# Side-chain substitutions in a minibinder for a Pseudomonas carrier domain

The target is a carrier domain-containing protein from Pseudomonas.

Target sequence: MVDVVVMKQMIKLEIETVIVAILADKLVVDVDAVTSSARLVEDLGADSLNFLDIALEINCVLGIELPPEGLASIRNVEDLYRVVHQAIAQASV

Starting minibinder sequence: SLLEIKVLREIIEALKGAKSKAVDIFEKYVKREGKLGLQRLVVFVVVNKKMAEDKLGEPGITEKEKDQVVDHIISENERLLKQVEKEEAAKN

Predicted structure:
């Protein structure tokens, strides 16, 4: 009964941990550099192929389909978290 | 897929010849063939277009800098083409 809020928060943290690992791997940066405020292009050096590879890996690992327009609006890691969480919530309905 | 290779080759040729935009070529194929088999390219084209528009729209950008943006776009398309060609070759 009390565990639904705790379980959702644990799942959110696990999802964000997966995203950080994917970003660090695809962008070849230290996981410590992947902060929520880090900008994907200006701070982490992402180009269009990096965005594609990141999106495909996220879709595969999490079993979702990120909307292309949402990906185009992402500036920093927190934006990516938000787009992913929104896509997961929509897939649950 | 072989369709993705065909689309990317046409986009690259158009970008090098400055004849048309990659989006126009991609939309032609989507209208004709549908999105099936092109889902990866939808992501790539949308993101690539947005990043290019952001760079080209920067205040004070020079014609030389615009040419550099176009060259980078071409190189991104060429790298994706090589990746897709490698995937197709591995199917046998």
């Amino acid at each position: 009964m009390v565990d639904v809020v705790v379980m959702k928060q644990m799942i959110k943290l696990e999802i964000e941990t997966v995203i950080v690992a994917i970003l660090a791997d695809k962008l070849v940066v230290d996981v410590d550099a992947v902060t929520s405020s880090a900008r994907l292009v200006e701070d982490l050096g992402a180009d269009s192929l990096n965005f594609l590879d990141i999106a495909l890996e996220i879709n595969c690992v999490l079993g979702i389909e990120l909307p292309p327009e949402g990906l185009a609006s992402i500036r920093n890691v927190e934006d990516l978290y938000r787009v992913v969480h929104q896509a997961i919530a929509q897939a649950s309905v | 897929s072989l369709l993705e290779i065909k689309v990317l080759r046409e986009i690259i040729e158009a970008l090098k010849g400055a004849k048309s935009k990659a989006v126009d070529i991609f939309e032609k194929y989507v209208k004709r063939e549908g999105k099936l088999g092109l889902q990866r390219l939808v992501v790539f084209v949308v993101v690539n277009k947005k990043m290019a528009e952001d760079k080209l729209g920067e205040p004070g950008i020079t014609e030389k800098e615009k040419d550099q943006v176009v060259d980078h776009i071409i190189s991104e398309n060429e790298r994706l083409l090589k990746q897709v060609e490698k995937e197709e070759a591995a199917k046998n």

All structures and binding outcomes here are computer predictions, not measurements.

## Candidate 1: Lys50Tyr

Per the model, Lys50Tyr probably lowers affinity sharply relative to the starting design, our first baseline. Lys50, on the binder's third helix, rests against the target's Ala72. With tyrosine there, the model cannot place the binder reliably. A rigid ring may fit poorly where a flexible chain lay.

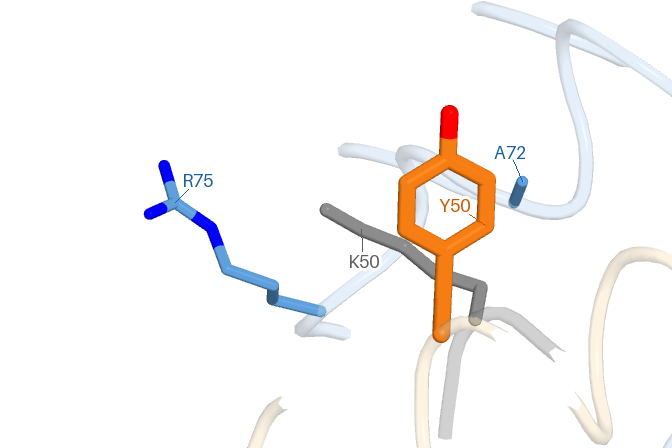
Lys50Tyr, with the old side chain in gray, the new one in orange, and target residues Ala72 and Arg75 in blue. Dashes in these pictures mark polar contacts in a single prediction; the text counts only contacts that most of the models share.

## Candidate 2: Val46Met and His72Met

For the binder in complex with the target, Val46Met with His72Met is predicted to be a strongly affinity-reducing change. In the baseline, Val46 sits against the target's Pro68, while His72, on the binder's fourth helix, grazes the target's Asp47. The variant yields no dependable complex, and neither methionine can be blamed alone.

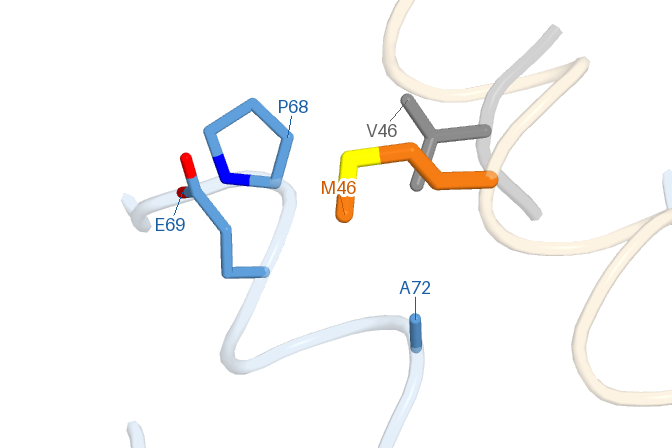
Val46Met beside target residues Pro68, Glu69 and Ala72.

## Candidate 3: Val43Ile

When Val43Ile is applied, binding is expected to strengthen. On the third helix, valine touches the target's Leu52 and Pro68, whereas isoleucine meets Leu52, Ala55 and Leu71. Its extra carbon plausibly fills this hydrophobic patch better, outweighing the loss of the hydrogen bond and packing between binder Asn48 and target Ser48. This candidate becomes the baseline.

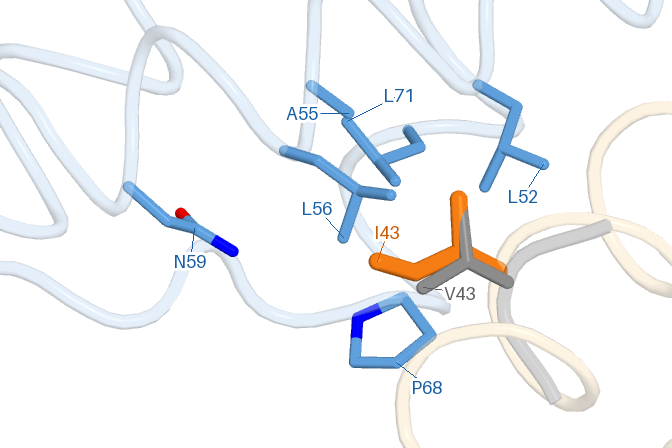
Val43Ile among target residues including Leu52, Ala55, Pro68 and Leu71.

## Candidate 4: Glu76Asn and Arg79Leu

The model suggests that Glu76Asn with Arg79Leu greatly lowers affinity. On the fourth helix, Glu76 hydrogen-bonds to the side chain and backbone of target Ser48, and Arg79 forms a salt bridge with target Asp47. Both replacements lean on the target's Leu49, which binder Leu80 no longer reaches. Asn76 still bonds to Ser48, but the backbone bond and salt bridge vanish, which may account for the drop.

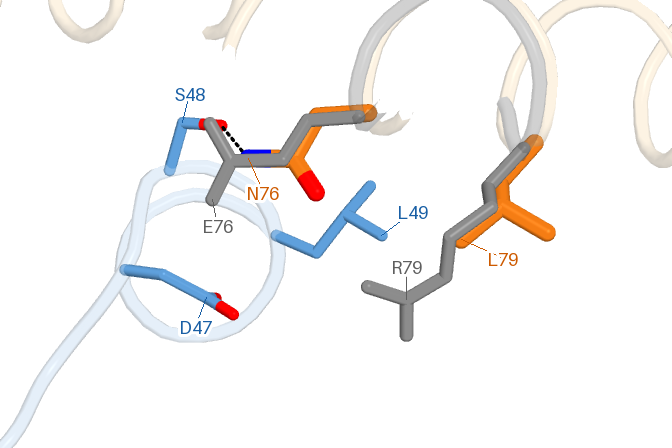
Glu76Asn and Arg79Leu facing target residues Asp47, Ser48 and Leu49.

## Candidate 5: Glu76Tyr

Glu76Tyr is computed to be a strongly affinity-reducing substitution. It removes a negative charge close to the target's Asp47, which sounds helpful, but the model finds no convincing way to dock the variant. The ring may be too bulky for the space beside target Ser48.

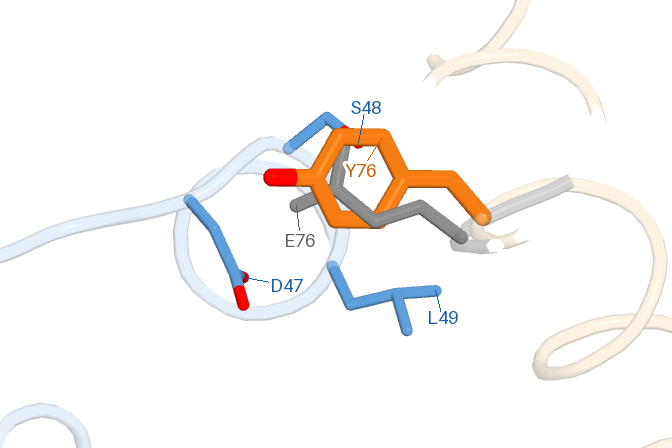
Glu76Tyr with target residues Asp47, Ser48 and Leu49.

## Candidate 6: Val47Leu

With Val47Leu in place, predicted binding weakens. Val47, on the third helix, lies against target Ser48 and Phe51, and leucine trades Ser48 for Leu71. Meanwhile binder Met51 loses target Asp47 and Ser48, and binder Ile43 shifts from target Ala55 to Pro68. The longer side chain seems to unsettle its neighbors.

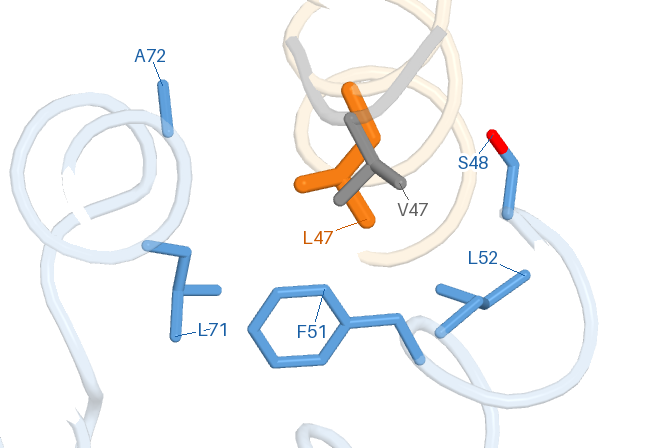
Val47Leu near target residues including Ser48, Phe51 and Leu71.

## Candidate 7: Gln39Met

Per the model, Gln39Met probably cuts affinity severely. Gln39, on the third helix, only brushes the target's Leu56, Asn59 and Glu65, yet the methionine variant has no trustworthy bound structure. A polar group may suit this partly polar edge, though such light contacts do not explain so large an effect.

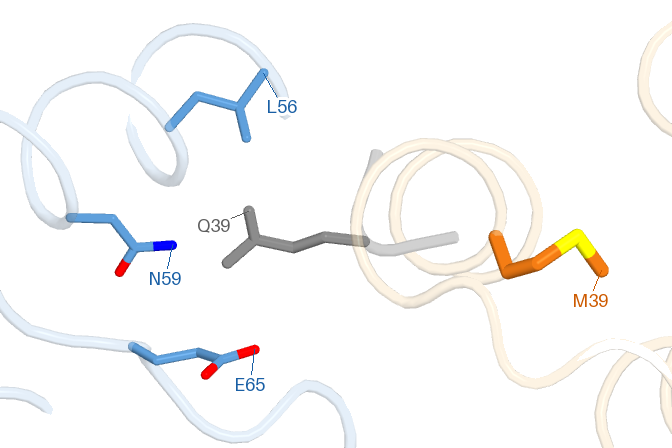
Gln39Met, overlaid on the baseline's pose, with target residues Leu56, Asn59 and Glu65.

## Candidate 8: Val46Ala

In the modelled complex, Val46Ala is an affinity-reducing change. The baseline's valine spans the target's Pro68 and Ala72, while alanine reaches only Pro68. Trimming the side chain likely leaves less nonpolar surface buried.

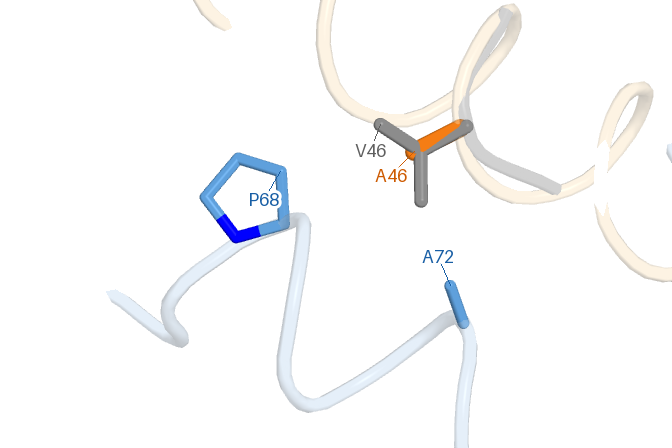
Val46Ala opposite target residues Pro68 and Ala72.

## Candidate 9: Gly34Arg and Val45Phe

When Gly34Arg and Val45Phe are applied, binding is predicted to tighten. Gly34, on the binder's second helix, has no lasting contact with the target, but arginine is long enough to form a salt bridge with target Glu69. Binder position 45 has no stable target partner either way, and binder Ile43 moves from target Ala55 to Pro68. The salt bridge is a tempting explanation, though the substitutions are not tested separately. Both enter the baseline.

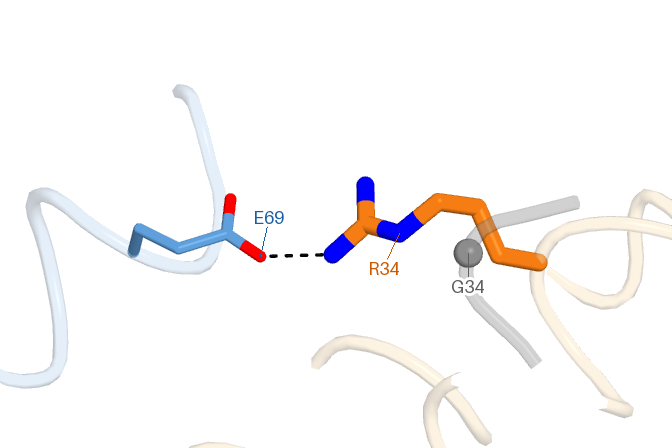
Gly34Arg with the target's Glu69.

## Candidate 10: Asn48Glu

According to the model, Asn48Glu probably leaves affinity about the same. Either side chain only skims the target's Ser48 from the third helix, so there seems little to gain or lose. The baseline keeps asparagine.

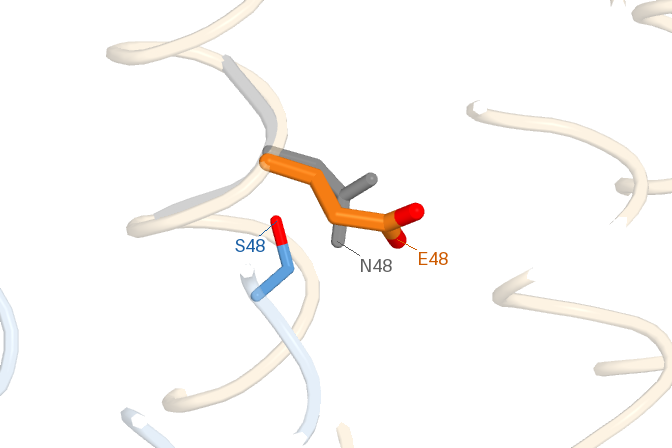
Asn48Glu next to the target's Ser48.

## Candidate 11: Lys50Glu and Asp54Phe

For the bound minibinder, Lys50Glu with Asp54Phe is predicted to be roughly affinity-neutral. On the third helix, Lys50 touches target Ala72 and lies near the like-charged target Arg75, which forms a salt bridge with binder Asp54. Afterward, Glu50 contacts target Glu69 and hydrogen-bonds to the backbone of target Gly70, while Phe54 covers target Ala72 and Ser73.

Binder Ile43, Val46 and Val47 gain contacts as Val42 and Met51 lose some. The gains apparently offset the losses, including the salt bridge, and neither substitution is kept.

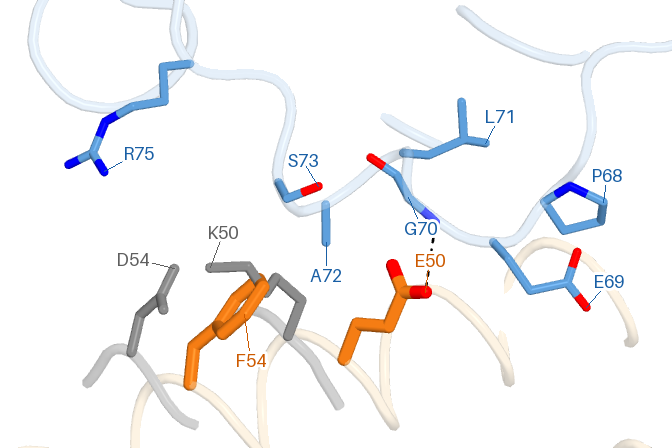
Lys50Glu and Asp54Phe along target residues including Glu69, Gly70, Ala72, Ser73 and Arg75.

## Candidate 12: Ala18Asp and Gln68Lys

Once Ala18Asp and Gln68Lys are introduced, binding is expected to weaken. Neither position, in a binder loop and the fourth helix respectively, engages the target consistently before or after. Even so, binder Arg34 loses its salt bridge and Val47 leaves target Ser48, while binder Asn48 gains a hydrogen bond to that serine and Lys50 parts from target Arg75. The effect looks indirect, and the contacts do not reveal its origin.

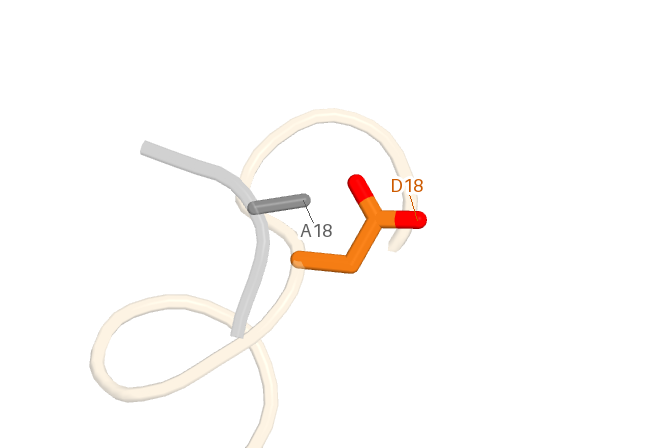
Ala18Asp, with no target residue near enough to show.

## Candidate 13: Arg40Tyr

Per the model, Arg40Tyr probably lowers affinity by a wide margin. Arg40, on the third helix, stretches across the target's Leu52 and Leu56, a reminder that arginine's long stem can provide hydrophobic packing. Tyrosine retains only Leu52, perhaps because its stiff ring cannot follow the same path.

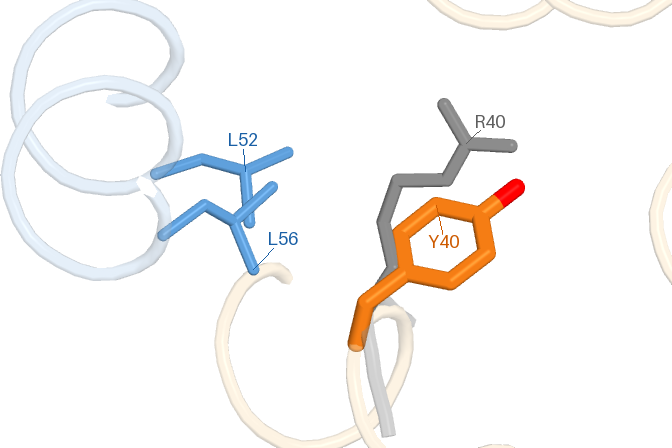
Arg40Tyr against target residues Leu52 and Leu56.

## Candidate 14: Met51Ser

In the computed complex, Met51Ser is an affinity-reducing substitution. Methionine extends from the third helix to the target's Asp47, Ser48 and Phe51, whereas serine hardly reaches Ser48. A short polar side chain presumably leaves that surface uncovered.

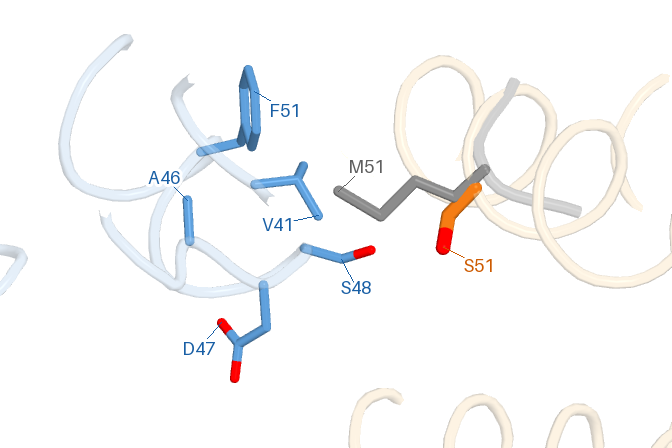
Met51Ser with target residues including Asp47, Ser48 and Phe51.

## Candidate 15: Arg79Lys

When Arg79Lys is applied, predicted binding persists essentially unchanged. Lysine keeps the packing against target Leu49 but drops the salt bridge to target Asp47, and binder Glu76 loses a hydrogen bond to target Ser48. That bridge therefore appears dispensable here. Arginine stays in the baseline.

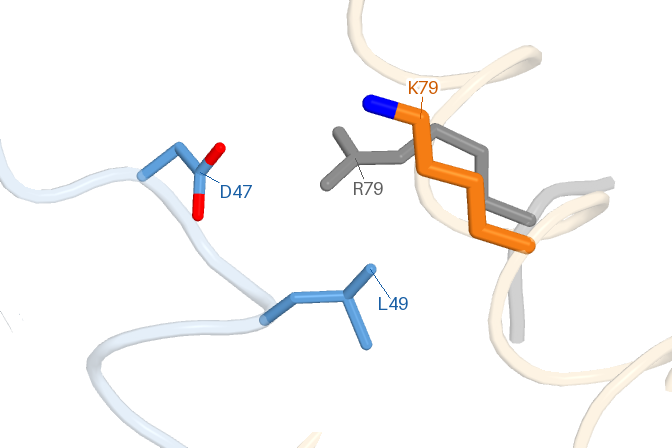
Arg79Lys beside target residues Asp47 and Leu49.

## Candidate 16: Arg79Phe and Leu80Tyr

The model indicates that Arg79Phe with Leu80Tyr lowers affinity. Like the fourth-helix residues they replace, both rings touch target Leu49, and Tyr80 also meets target Leu52. However, the salt bridge to target Asp47 goes, binder Glu76 slips off that aspartate, and binder Arg40 loses Leu52. The added bulk may disturb nearby packing.

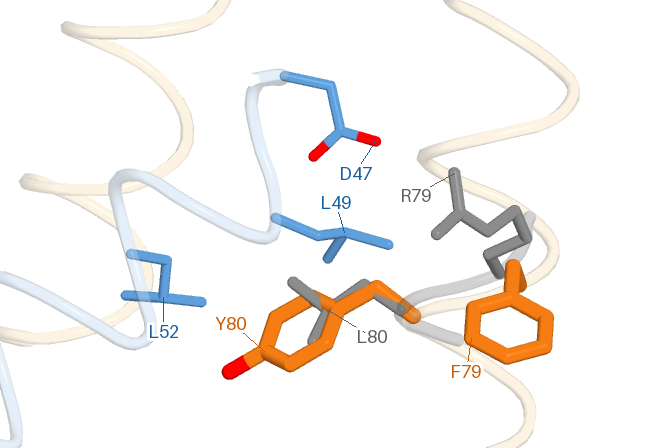
Arg79Phe and Leu80Tyr facing target residues Asp47, Leu49 and Leu52.

## Candidate 17: Arg34Lys and Lys50Glu

Together, Arg34Lys and Lys50Glu are predicted to be affinity-reducing. Lys34 preserves the salt bridge to target Glu69, and Glu50 stays on target Ala72 while removing a positive charge near target Arg75. These contacts look harmless and leave the decline unexplained.

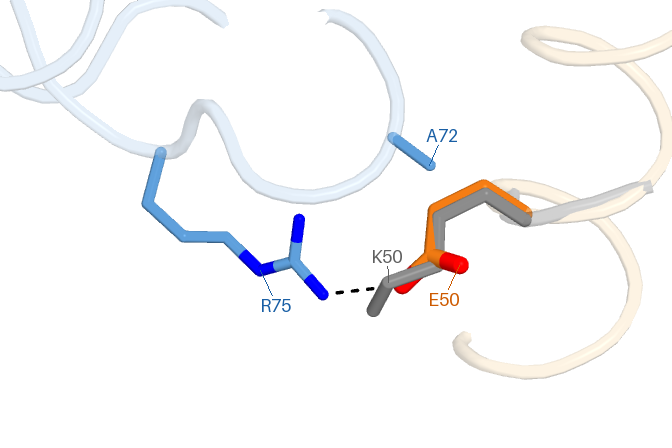
Lys50Glu near target residues Ala72 and Arg75.

## Candidate 18: Glu33Ala and Glu76Leu

With Glu33Ala and Glu76Leu applied, binding is expected to strengthen. Position 33, on the second helix, makes no persistent target contact in either form. Leu76 gives up glutamate's hydrogen bond to target Ser48 and nestles against target Asp47 and Leu49. Binder Asn48 now bonds to Ser48, while binder Arg79 loses its salt bridge.

Replacing charge repulsion with medium-sized nonpolar packing is a plausible reason, although Glu33Ala may contribute. Removing the charge cannot be the whole story, since the asparagine and tyrosine variants also remove it. Both substitutions join the baseline.

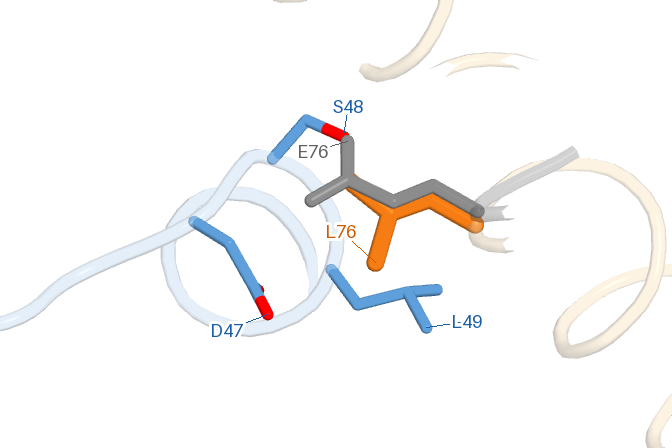
Glu76Leu with target residues Asp47, Ser48 and Leu49.

## Candidate 19: Asn48Thr

Per the model, Asn48Thr probably does not alter affinity appreciably. Threonine, also small and polar, maintains the hydrogen bond to target Ser48. Binder Val47 picks up target Leu71 and binder Arg79 regains its salt bridge to target Asp47, without evident benefit. The baseline stands.

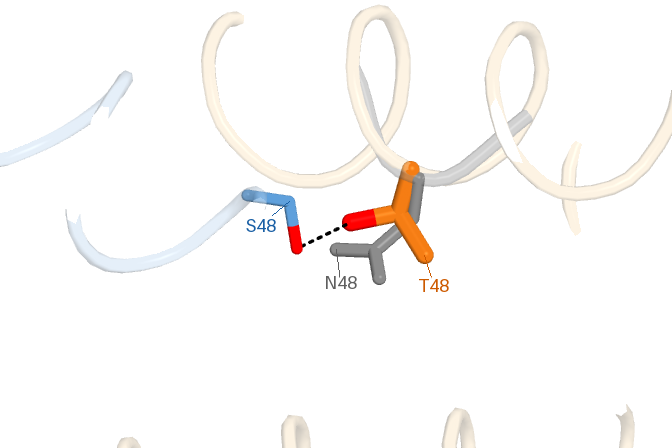
Asn48Thr beside the target's Ser48.

## What this target wants from a binder

Candidate 18 is the best design overall, with far better predicted binding than the start and a confidently modelled interface. It carries Glu33Ala, Gly34Arg, Val43Ile, Val45Phe and Glu76Leu.

Final sequence: SLLEIKVLREIIEALKGAKSKAVDIFEKYVKRARKLGLQRLVIFFVVNKKMAEDKLGEPGITEKEKDQVVDHIISLNERLLKQVEKEEAAKN

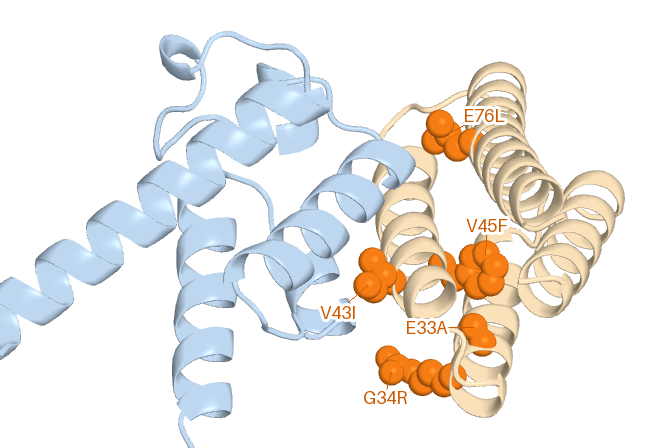
The final complex, with the target in pale blue, the binder in pale orange and side chains that differ from the start as orange spheres.

The predictions favor a closely fitted hydrophobic face on the binder's third helix. Val42, Ile43, Phe44, Val46 and Val47 cover the target's Leu49, Phe51, Leu52 and Pro68, supported by Leu80 from the binder's fourth helix. Size matters: isoleucine beats valine at 43, but valine beats alanine at 46 and leucine at 47.

Around that core, they favor long, flexible side chains at binder positions 40, 50 and 51, and accept asparagine or threonine at 48 as a partner for target Ser48. Arginine at 34, facing target Glu69, and leucine at 76, against target Asp47 and Leu49, also look favorable, though each arrives with a second substitution. Binder position 79 takes arginine or lysine.

The predictions argue against tyrosine at binder positions 40, 50 or 76, methionine at 39, serine at 51, and paired aromatic rings at 79 and 80.